The target is the chemotaxis protein CheW from Dyella.

Target sequence: MSDTPDTLRTRYLTLILGDDLYAVPLGAVKEIRGSCASVALEGVPPYVVGRLDQPGVAAPVVDLRRRLDMPQAHAGAPSVHVLLERGKRPLVVRADAVADVVDLGIPDEPGTTEGPDARADLAWLRGAAAAADRMVLMLDVDQLVAPADRAAVDAAIAADRARAA

Starting nanobody, numbered sequentially along its chain: EVQLVESGGGLVQPGGSLRLSCAASGFTISRGAMSWVRQAPGKGLEWIGTIIIRGITLYNPSLKSLVTISRDNSKNTLYLQMNSLRAEDTATYYCAANRYFSAGIGELNYDYWGQGTTVTVSS

The predicted pose of the binder on its target:
């Protein structure tokens, strides 16, 4: 057990989607909220359900079930919203629940070894790791808004910010 | 104490099909990434594909149409189905396991390796 900065880089927040666990780097997590209303954005991919209905938060909300091609949750099912910040693109992810903080023993490093040549339908997947008795799917936070969609999402956020100003 | 044991190799005619198995002991295959890798005579290692949870399976793009990876968690066994085999598919086939898998690349640095099973495609 270590309290050093290196152990922070190997720690992840786990999210629940259906029966499986997904991980985001703990260092990217800025805020966790429960149910939140979202404001629709025009011209965005279907997995961007809007932005939070909260002034001063100019980040797209990515519905992880939609982004990962999963069945939708039933109406009224609980959800959580996790604000992530890495570099200049804040992002909110919507998931079924938050589970735990786990140490996966894998540093949060840039995924520069990802090739574009065979895996476009899994661009969101950084990898997978065993934690206790379960496999955890590691999300590539930088790819949750797909590269082909980034310009449209950026423009939608900018337009929304201009209206709020 | 981890063992991965491949089986099902042998001689097969061109155009034929073959199903390889990898029985695991001391390692629960549902907890890790399970991969198939092959080595043709005189060549380097070639990643075939990897299966993880949710049935997510990643394949070498050059082999994707020729192979199918599956597993049976109740039998702790990994499978490789190969179809339309050609002489260039002659190789030793290994199953391998990793606690960590980086999507988008065919990593060849695995925590555990089997001993391999040889497939010869010849008329």
């Amino acid at each position: 057990m270590s309290d050093t900065p290196d152990t922070l880089r190997t720690r992840y927040l786990t999210l629940i989607l259906g029966d499986d666990l997904y991980a985001v780097p703990l260092g990217a997590v800025k805020e966790i909220r429960g149910s939140c209303a979202s404001v629709a954005l025009e011209g965005v991919p279907p997995y961007v359900v809007g932005r939070l209905d909260q002034p001063g938060v100019a980040a797209p909300v990515v519905d992880l079930r939609r982004r990962l091609d999963m069945p939708q949750a039933h109406a009224g099912a609980p959800s959580v919203h996790v604000l992530l910040e890495r570099g200049k693109r804040p992002l909110v992810v919507r998931a079924d629940a938050v589970a735990d903080v786990v140490d996966l023993g894998i540093p949060d490093e840039p995924g520069t070894t990802e090739g574009p040549d065979a895996r476009a339908d899994l661009a969101w997947l950084r990898g997978a790791a065993a934690a206790a008795d379960r496999m955890v799917l590691m999300l590539d936070v930088d790819q949750l808004v797909a590269p082909a969609d980034r310009a449209a999402v950026d423009a939608a956020i900018a337009a929304d910010r201009a209206r709020a100003a | 104490e981890v063992q991965l044991v491949e089986s099902g190799g042998g001689l097969v005619q061109p155009g034929g099909s073959l199903r390889l198995s990898c029985a695991a002991s001391g390692f629960t295959i549902s907890r890790g990434a399970m991969s198939w890798v092959r080595q043709a005579p005189g060549k380097g290692l070639e990643w075939i594909g990897t299966i993880i949870i949710r049935g997510i399976t990643l394949y070498n793009p050059s082999l994707k149409s020729l192979v199918t990876i599956s597993r049976d968690n109740s039998k702790n066994t990994l499978y490789l189905q190969m179809n339309s085999l050609r002489a260039e598919d002659t190789a030793t086939y290994y199953c391998a396991a990793n606690r960590y898998f980086s999507a988008g690349i065919g990593e060849l640095n695995y925590d555990y390796w089997g001993q391999g099973t040889t497939v010869t495609v010849s008329s």

All structures and binding changes described here are computational predictions, not observations.

## Trial 1: I52L and Y100M

The starting nanobody is the first working design, and it cannot be placed reliably on CheW. Should I52L in CDR2 and Y100M in CDR3 be made, recognition is predicted to deteriorate. The variant's placement is also uncertain, so contacts cannot explain the decline.

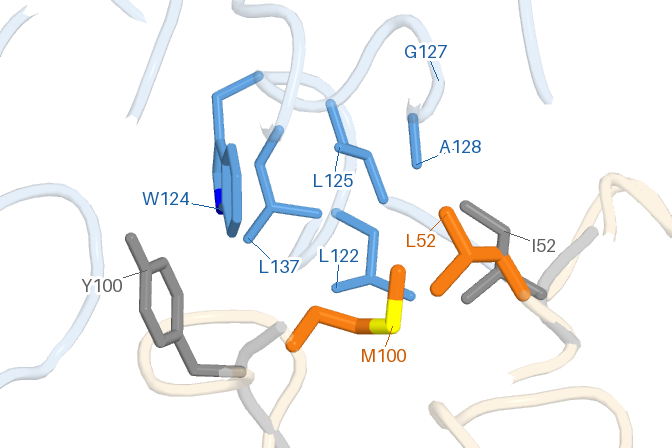
I52L and Y100M near target W124 and A128, with the old binder laid onto the new pose, old side chains gray, new ones orange and target residues blue. Here and below, any dashes link polar atoms that lie close in one sampled model; only those that persist from model to model count as bonds in the text.

## Trial 2: G104H and I105T

Neither old CDR3 residue has assignable contacts. As long as G104H and I105T are included, the binder is expected to outbind the working design, and both carry forward. A credible pose emerges, with H104 lying against target R126 and hydrogen-bonding to target D140. T105 has no lasting partner, though either replacement could contribute.

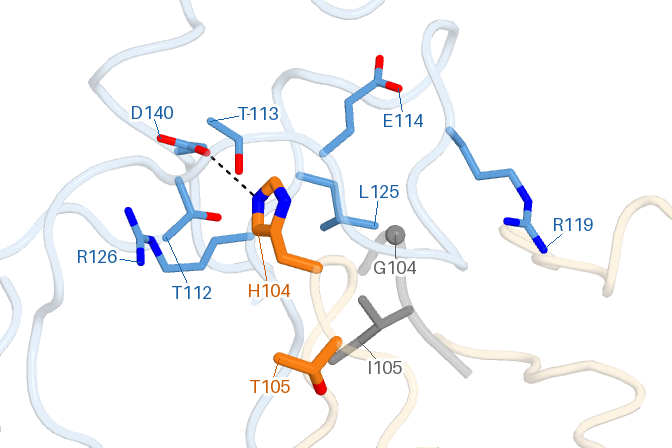
G104H and I105T near target R126 and D140.

## Trial 3: R54Y and Y100L

Binder R54 hydrogen-bonds to target Y22 and rests on M70, while binder Y100 meets target I106, A129 and M138. Predicted binding by the R54Y, Y100L variant trails the working design's by far. No reliable pose remains, perhaps because a polar anchor and an aromatic surface disappear together.

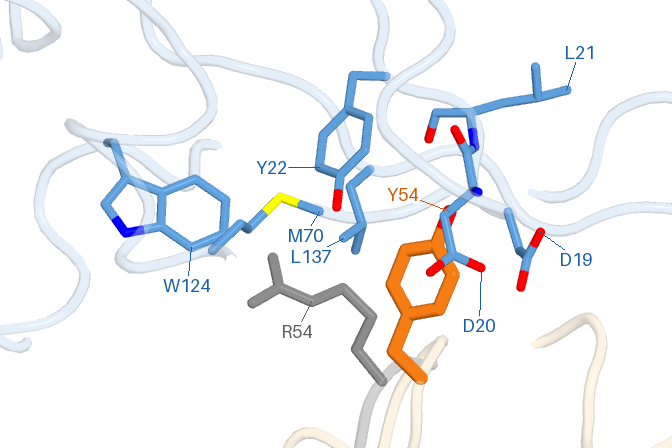
R54Y, laid onto the earlier pose, near target Y22 and M70.

## Trial 4: I56V and Y100H

Binder I56 in CDR2 sits against target L122, W124 and L137, and binder Y100 against the I106 patch. Compared with the working design, I56V with Y100H produces much looser modelled binding. Placement becomes uncertain. Shorter valine and more polar histidine may both serve these hydrophobic surfaces poorly.

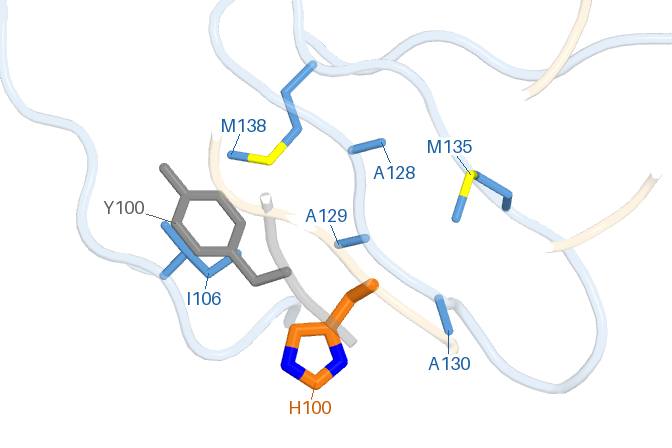
Y100H near target I106, A129 and M138.

## Trial 5: H104E

Binder H104 contacts target R126 and D140. Here is what H104E does: it raises predicted affinity, and is kept. Glutamate forms a salt bridge with target R126 and leans on R119, to which its backbone hydrogen-bonds. Charge pairing plausibly helps, but the pose also shifts, adding contacts that include a salt bridge from binder K64 to target D121.

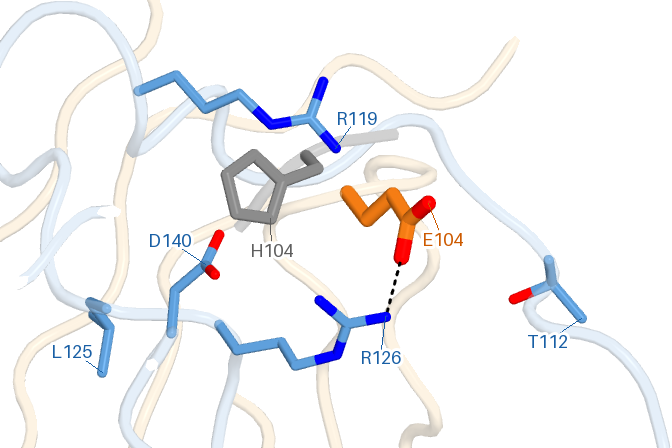
H104E near target R119, R126 and D140.

## Trial 6: F101V and Y110S

In CDR3, F101 touches target P116, L125, G127 and A128, while binder Y110 grazes target T112. Provided F101V and Y110S are present, the binder's hold is predicted to tighten, so both join the working design. V101 keeps the backbone hydrogen bond to target A128, and S110 makes no persistent contact. The smaller side chains may permit better seating, since the pose shifts and binder I52 reaches target A128.

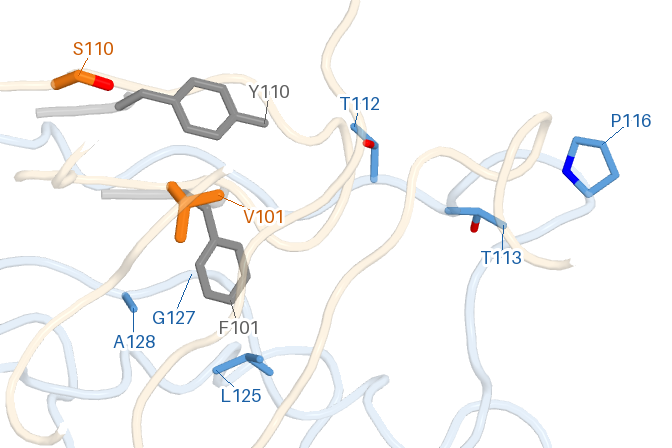
F101V and Y110S near target A128 and T112.

## Trial 7: T57Y and S102E

The backbone of binder T57 hydrogen-bonds to target R119, and binder S102 brushes target R126 and G127. Should T57Y and S102E be made, predicted recognition continues essentially unaltered, and neither is kept. Y57 preserves the backbone bond. E102 gains a salt bridge with target R126, possibly offset by the cost of shedding water.

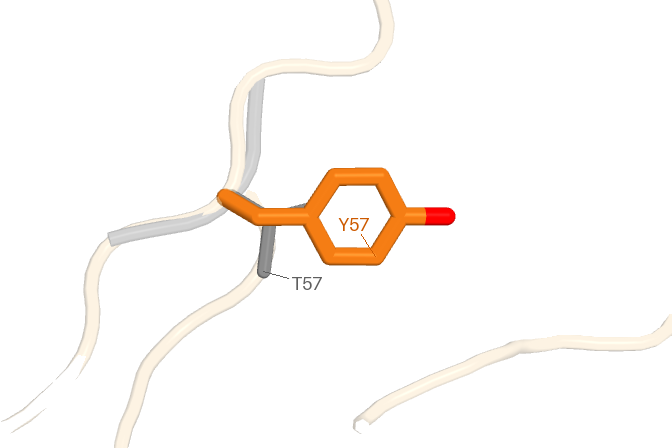
T57Y, with no target residue close enough to draw.

## Trial 8: R54P and S102A

Binder R54 hydrogen-bonds to target Y22 and the L68 backbone and touches M70; binder S102 skims target R126 and G127. With R54P and S102A included, the binder is expected to underperform the working design. A102 sits much as serine does, but P54 loses arginine's contacts, and neighboring I53 and I56 lose some packing. The cost probably lies in CDR2, although neither replacement is tested alone.

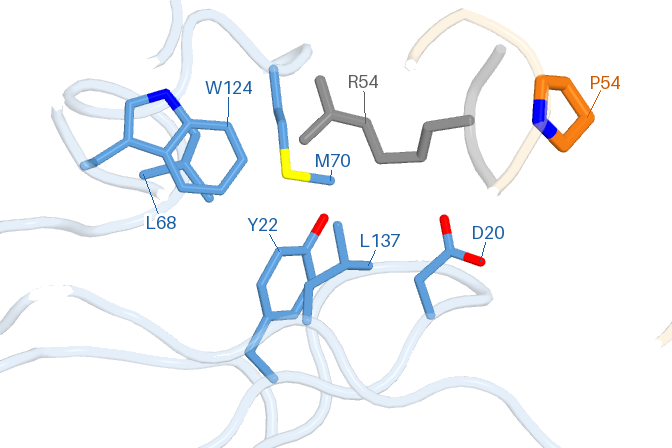
R54P near target Y22, L68 and M70.

## Trial 9: A33I and I52Y

Binder A33 in CDR1 just reaches target M135, and binder I52 rests on target A128 and L137. Computed binding by the A33I, I52Y variant falls far behind the working design's. It has no dependable pose, suggesting too little room for one or both larger side chains.

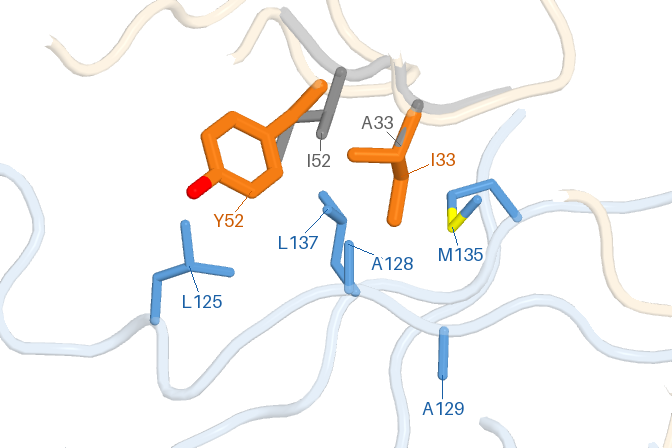
A33I and I52Y, laid onto the earlier pose, near target A128, M135 and L137.

## Trial 10: E104H and N109D

Binder E104 now sits near the like charge of target D140, while N109 in CDR3 has no regular partner. Compared with the working design, E104H with N109D produces tighter predicted binding, and both carry forward. H104 hydrogen-bonds to the target's L125 backbone, binder R99 bonds to the target's L104 backbone, and D109 stays unengaged. Relief of repulsion could explain why histidine suits this shifted pose despite trial 5, but N109D may contribute.

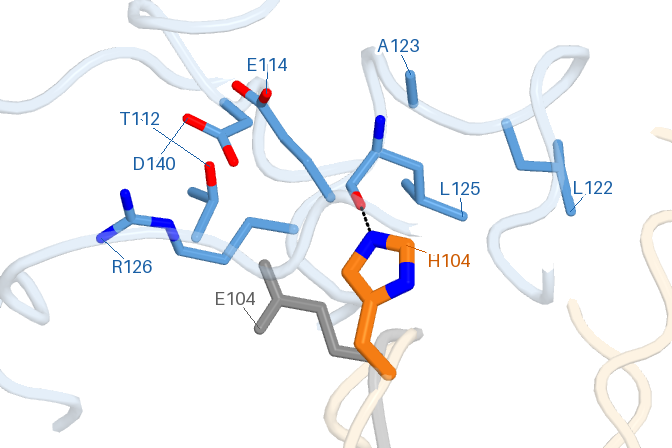
E104H near target L125, R126 and D140.

## Trial 11: R99F and Y100T

Binder R99 hydrogen-bonds to the target backbone at L104 and A130, and binder Y100 spans target I106 and M138. Here is what R99F and Y100T do: they sharply lower predicted affinity. F99 lies against target A130 and keeps that backbone bond, while T100 reaches only target I106. Losing arginine's side-chain bond and tyrosine's reach may both matter.

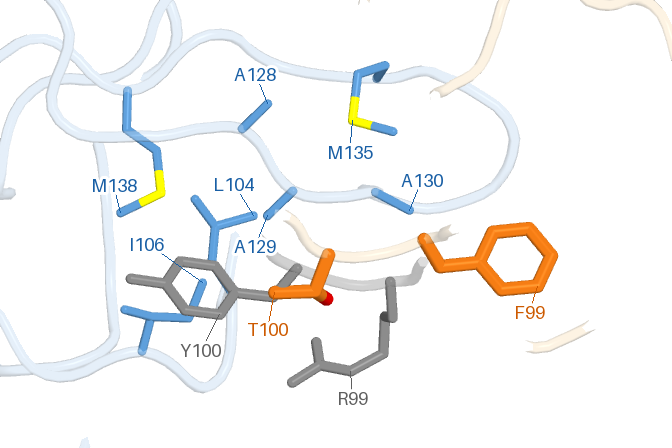
R99F and Y100T near target L104, I106, A130 and M138.

## Trial 12: Y100G and H104R

Binder Y100 covers target I106 and M138, and binder H104 bonds to target L125. Provided Y100G and H104R are both present, the modelled hold stays about level, and neither is adopted. G100 merely grazes target A128 and A129. R104 hydrogen-bonds to the target backbone at A123 and L125 and forms a salt bridge with D140, which may compensate for the missing ring.

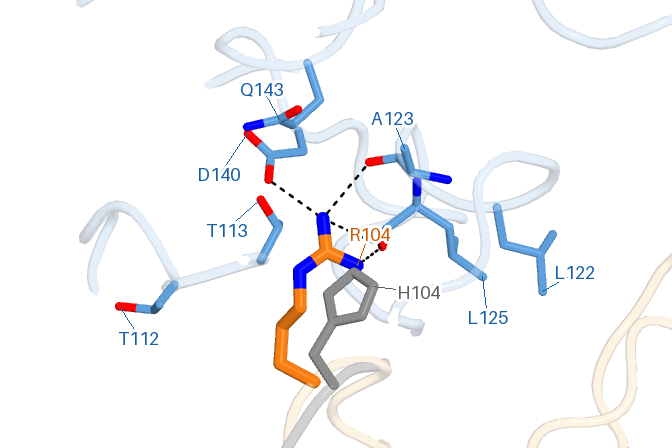
H104R near target A123, L125 and D140.

## Trial 13: R31W and A103Y

R31 in CDR1 brushes target M135. Binder A103 nestles against target L125 and R126, pairing backbones with the latter. Should R31W and A103Y be made, predicted recognition deteriorates greatly. W31 makes only glancing contact, while Y103 additionally reaches target D117, R119 and L122. Binder V101 loses its packing against target A128, hinting that added bulk disturbs CDR3.

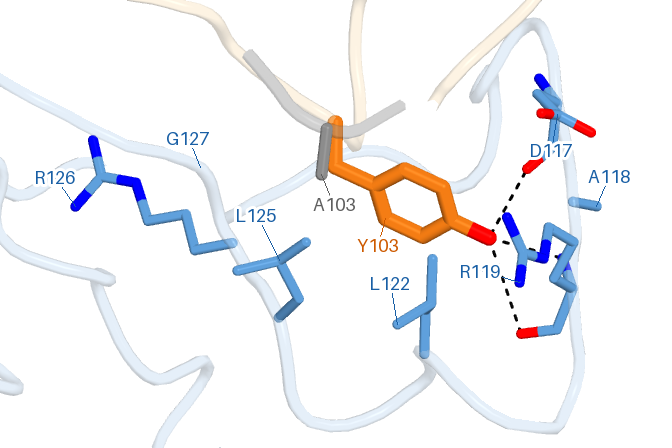
A103Y near target D117, R119, L122 and L125.

## Trial 14: A103W

Binder A103, against target L125 and R126, now changes alone. As long as A103W is included, the binder is expected to fall far short of the working design. Tryptophan retains alanine's contacts, but V101 loses its packing against target A128, and H104 its bond to target L125. A large ring here probably unseats its neighbors.

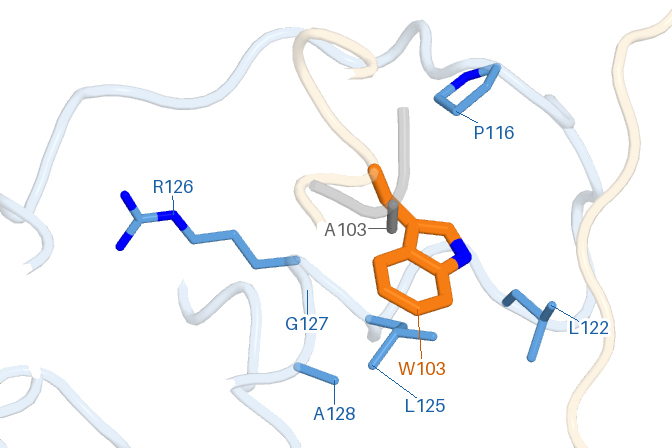
A103W near target L125, R126 and A128.

## Trial 15: I56R

Binder I56 lies against target L122 and W124. Predicted binding by the I56R variant trails the working design's. Arginine still touches target W124 and hydrogen-bonds to the L68 backbone, while binder R54 trades its bonds to target Y22 and L68 for a salt bridge with D20. The long, charged newcomer seems to displace R54.

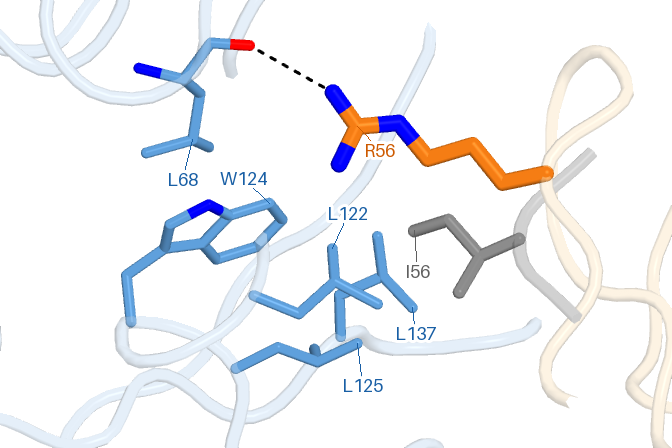
I56R near target L68, L122 and W124.

## Trial 16: Y100R and V101F

Binder Y100 contacts target I106 and M138, and binder V101 rests on target A128. Compared with the working design, Y100R with V101F produces far looser computed binding. R100 bonds to the target's G105 backbone and touches I106 and A129 but misses M138. F101 keeps only the backbone bond to target A128. Lost nonpolar packing at both positions may be responsible.

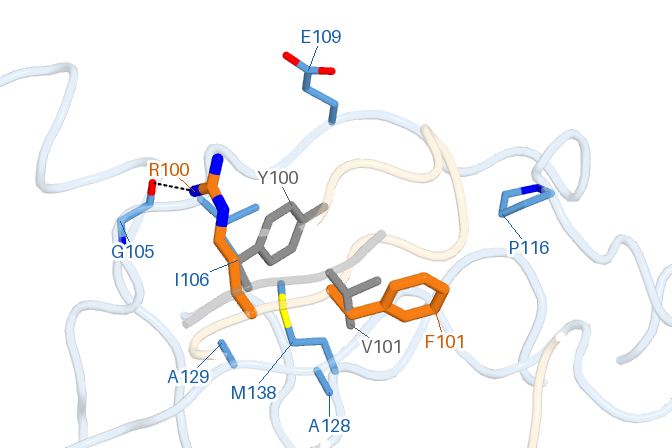
Y100R and V101F near target G105, I106, A128 and M138.

## Trial 17: Y100I

Binder Y100 bridges target I106 and M138. Here is what Y100I does alone: it lowers predicted affinity. Isoleucine touches only target I106, and flanking binder residues R99 and V101 lose contacts too. Hydrophobicity without the ring's reach appears insufficient.

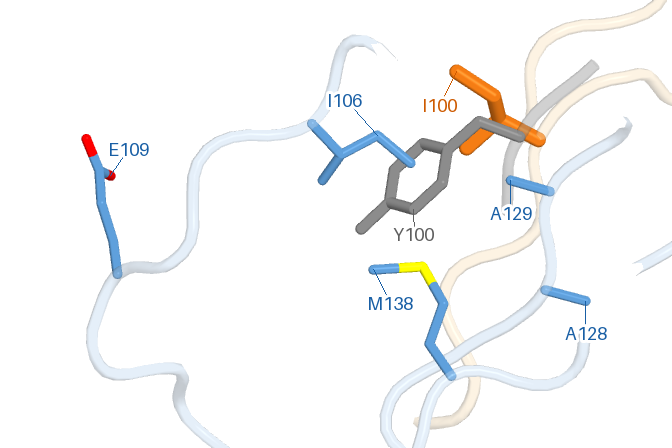
Y100I near target I106 and M138.

## Trial 18: V101F

Binder V101 both rests against target A128 and pairs with its backbone. Provided V101F is present, the binder's hold is predicted to loosen. The backbone bond survives but the packing goes, suggesting that valine fits better and contributes to the gain in trial 6.

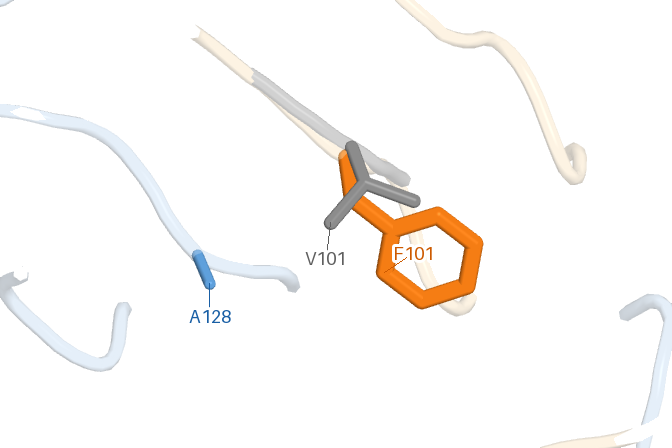
V101F beside target A128.

## The best design

The working design from trial 10 ranks highest, with predicted binding far better than the start's and an interface modelled with moderate confidence. It carries F101V, G104H, I105T, N109D and Y110S.

Final sequence: EVQLVESGGGLVQPGGSLRLSCAASGFTISRGAMSWVRQAPGKGLEWIGTIIIRGITLYNPSLKSLVTISRDNSKNTLYLQMNSLRAEDTATYYCAANRYVSAHTGELDSDYWGQGTTVTVSS

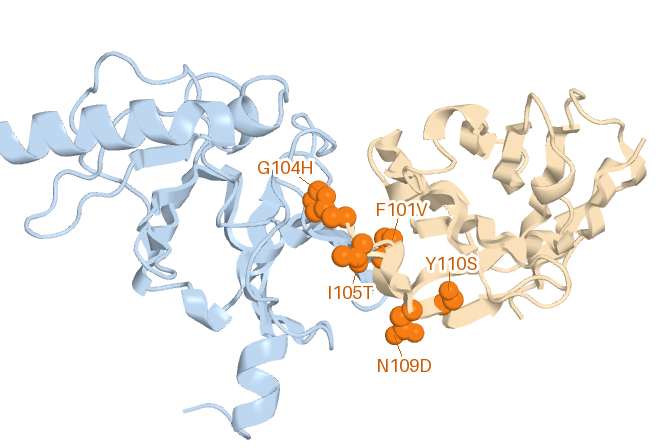
The final complex, with CheW pale blue, the binder pale orange and side chains that differ from the start as orange spheres.

## What CheW wants from a binder

The predictions favor a CDR3 whose backbone at positions 99, 101 and 103 pairs with the target strand at A130, A128 and R126. Compact V101 and A103 suit this arrangement, with R99 donating a hydrogen bond and Y100 covering target I106 and M138. In the final pose, binder position 104 appears to prefer a hydrogen-bond donor: histidine, or possibly arginine, which accompanies the only tolerated loss of Y100.

In CDR2, they favor aliphatic I52, I53 and I56 against the target surface formed by L122, W124, A128, M135 and L137, with binder R54 bonding to target Y22 and L68.

They argue against large rings at binder positions 101 and 103, arginine at 56 and isoleucine at 100. Replacing R54 or R99, or enlarging A33 and I52, also looks unfavorable, though that evidence comes only from paired replacements.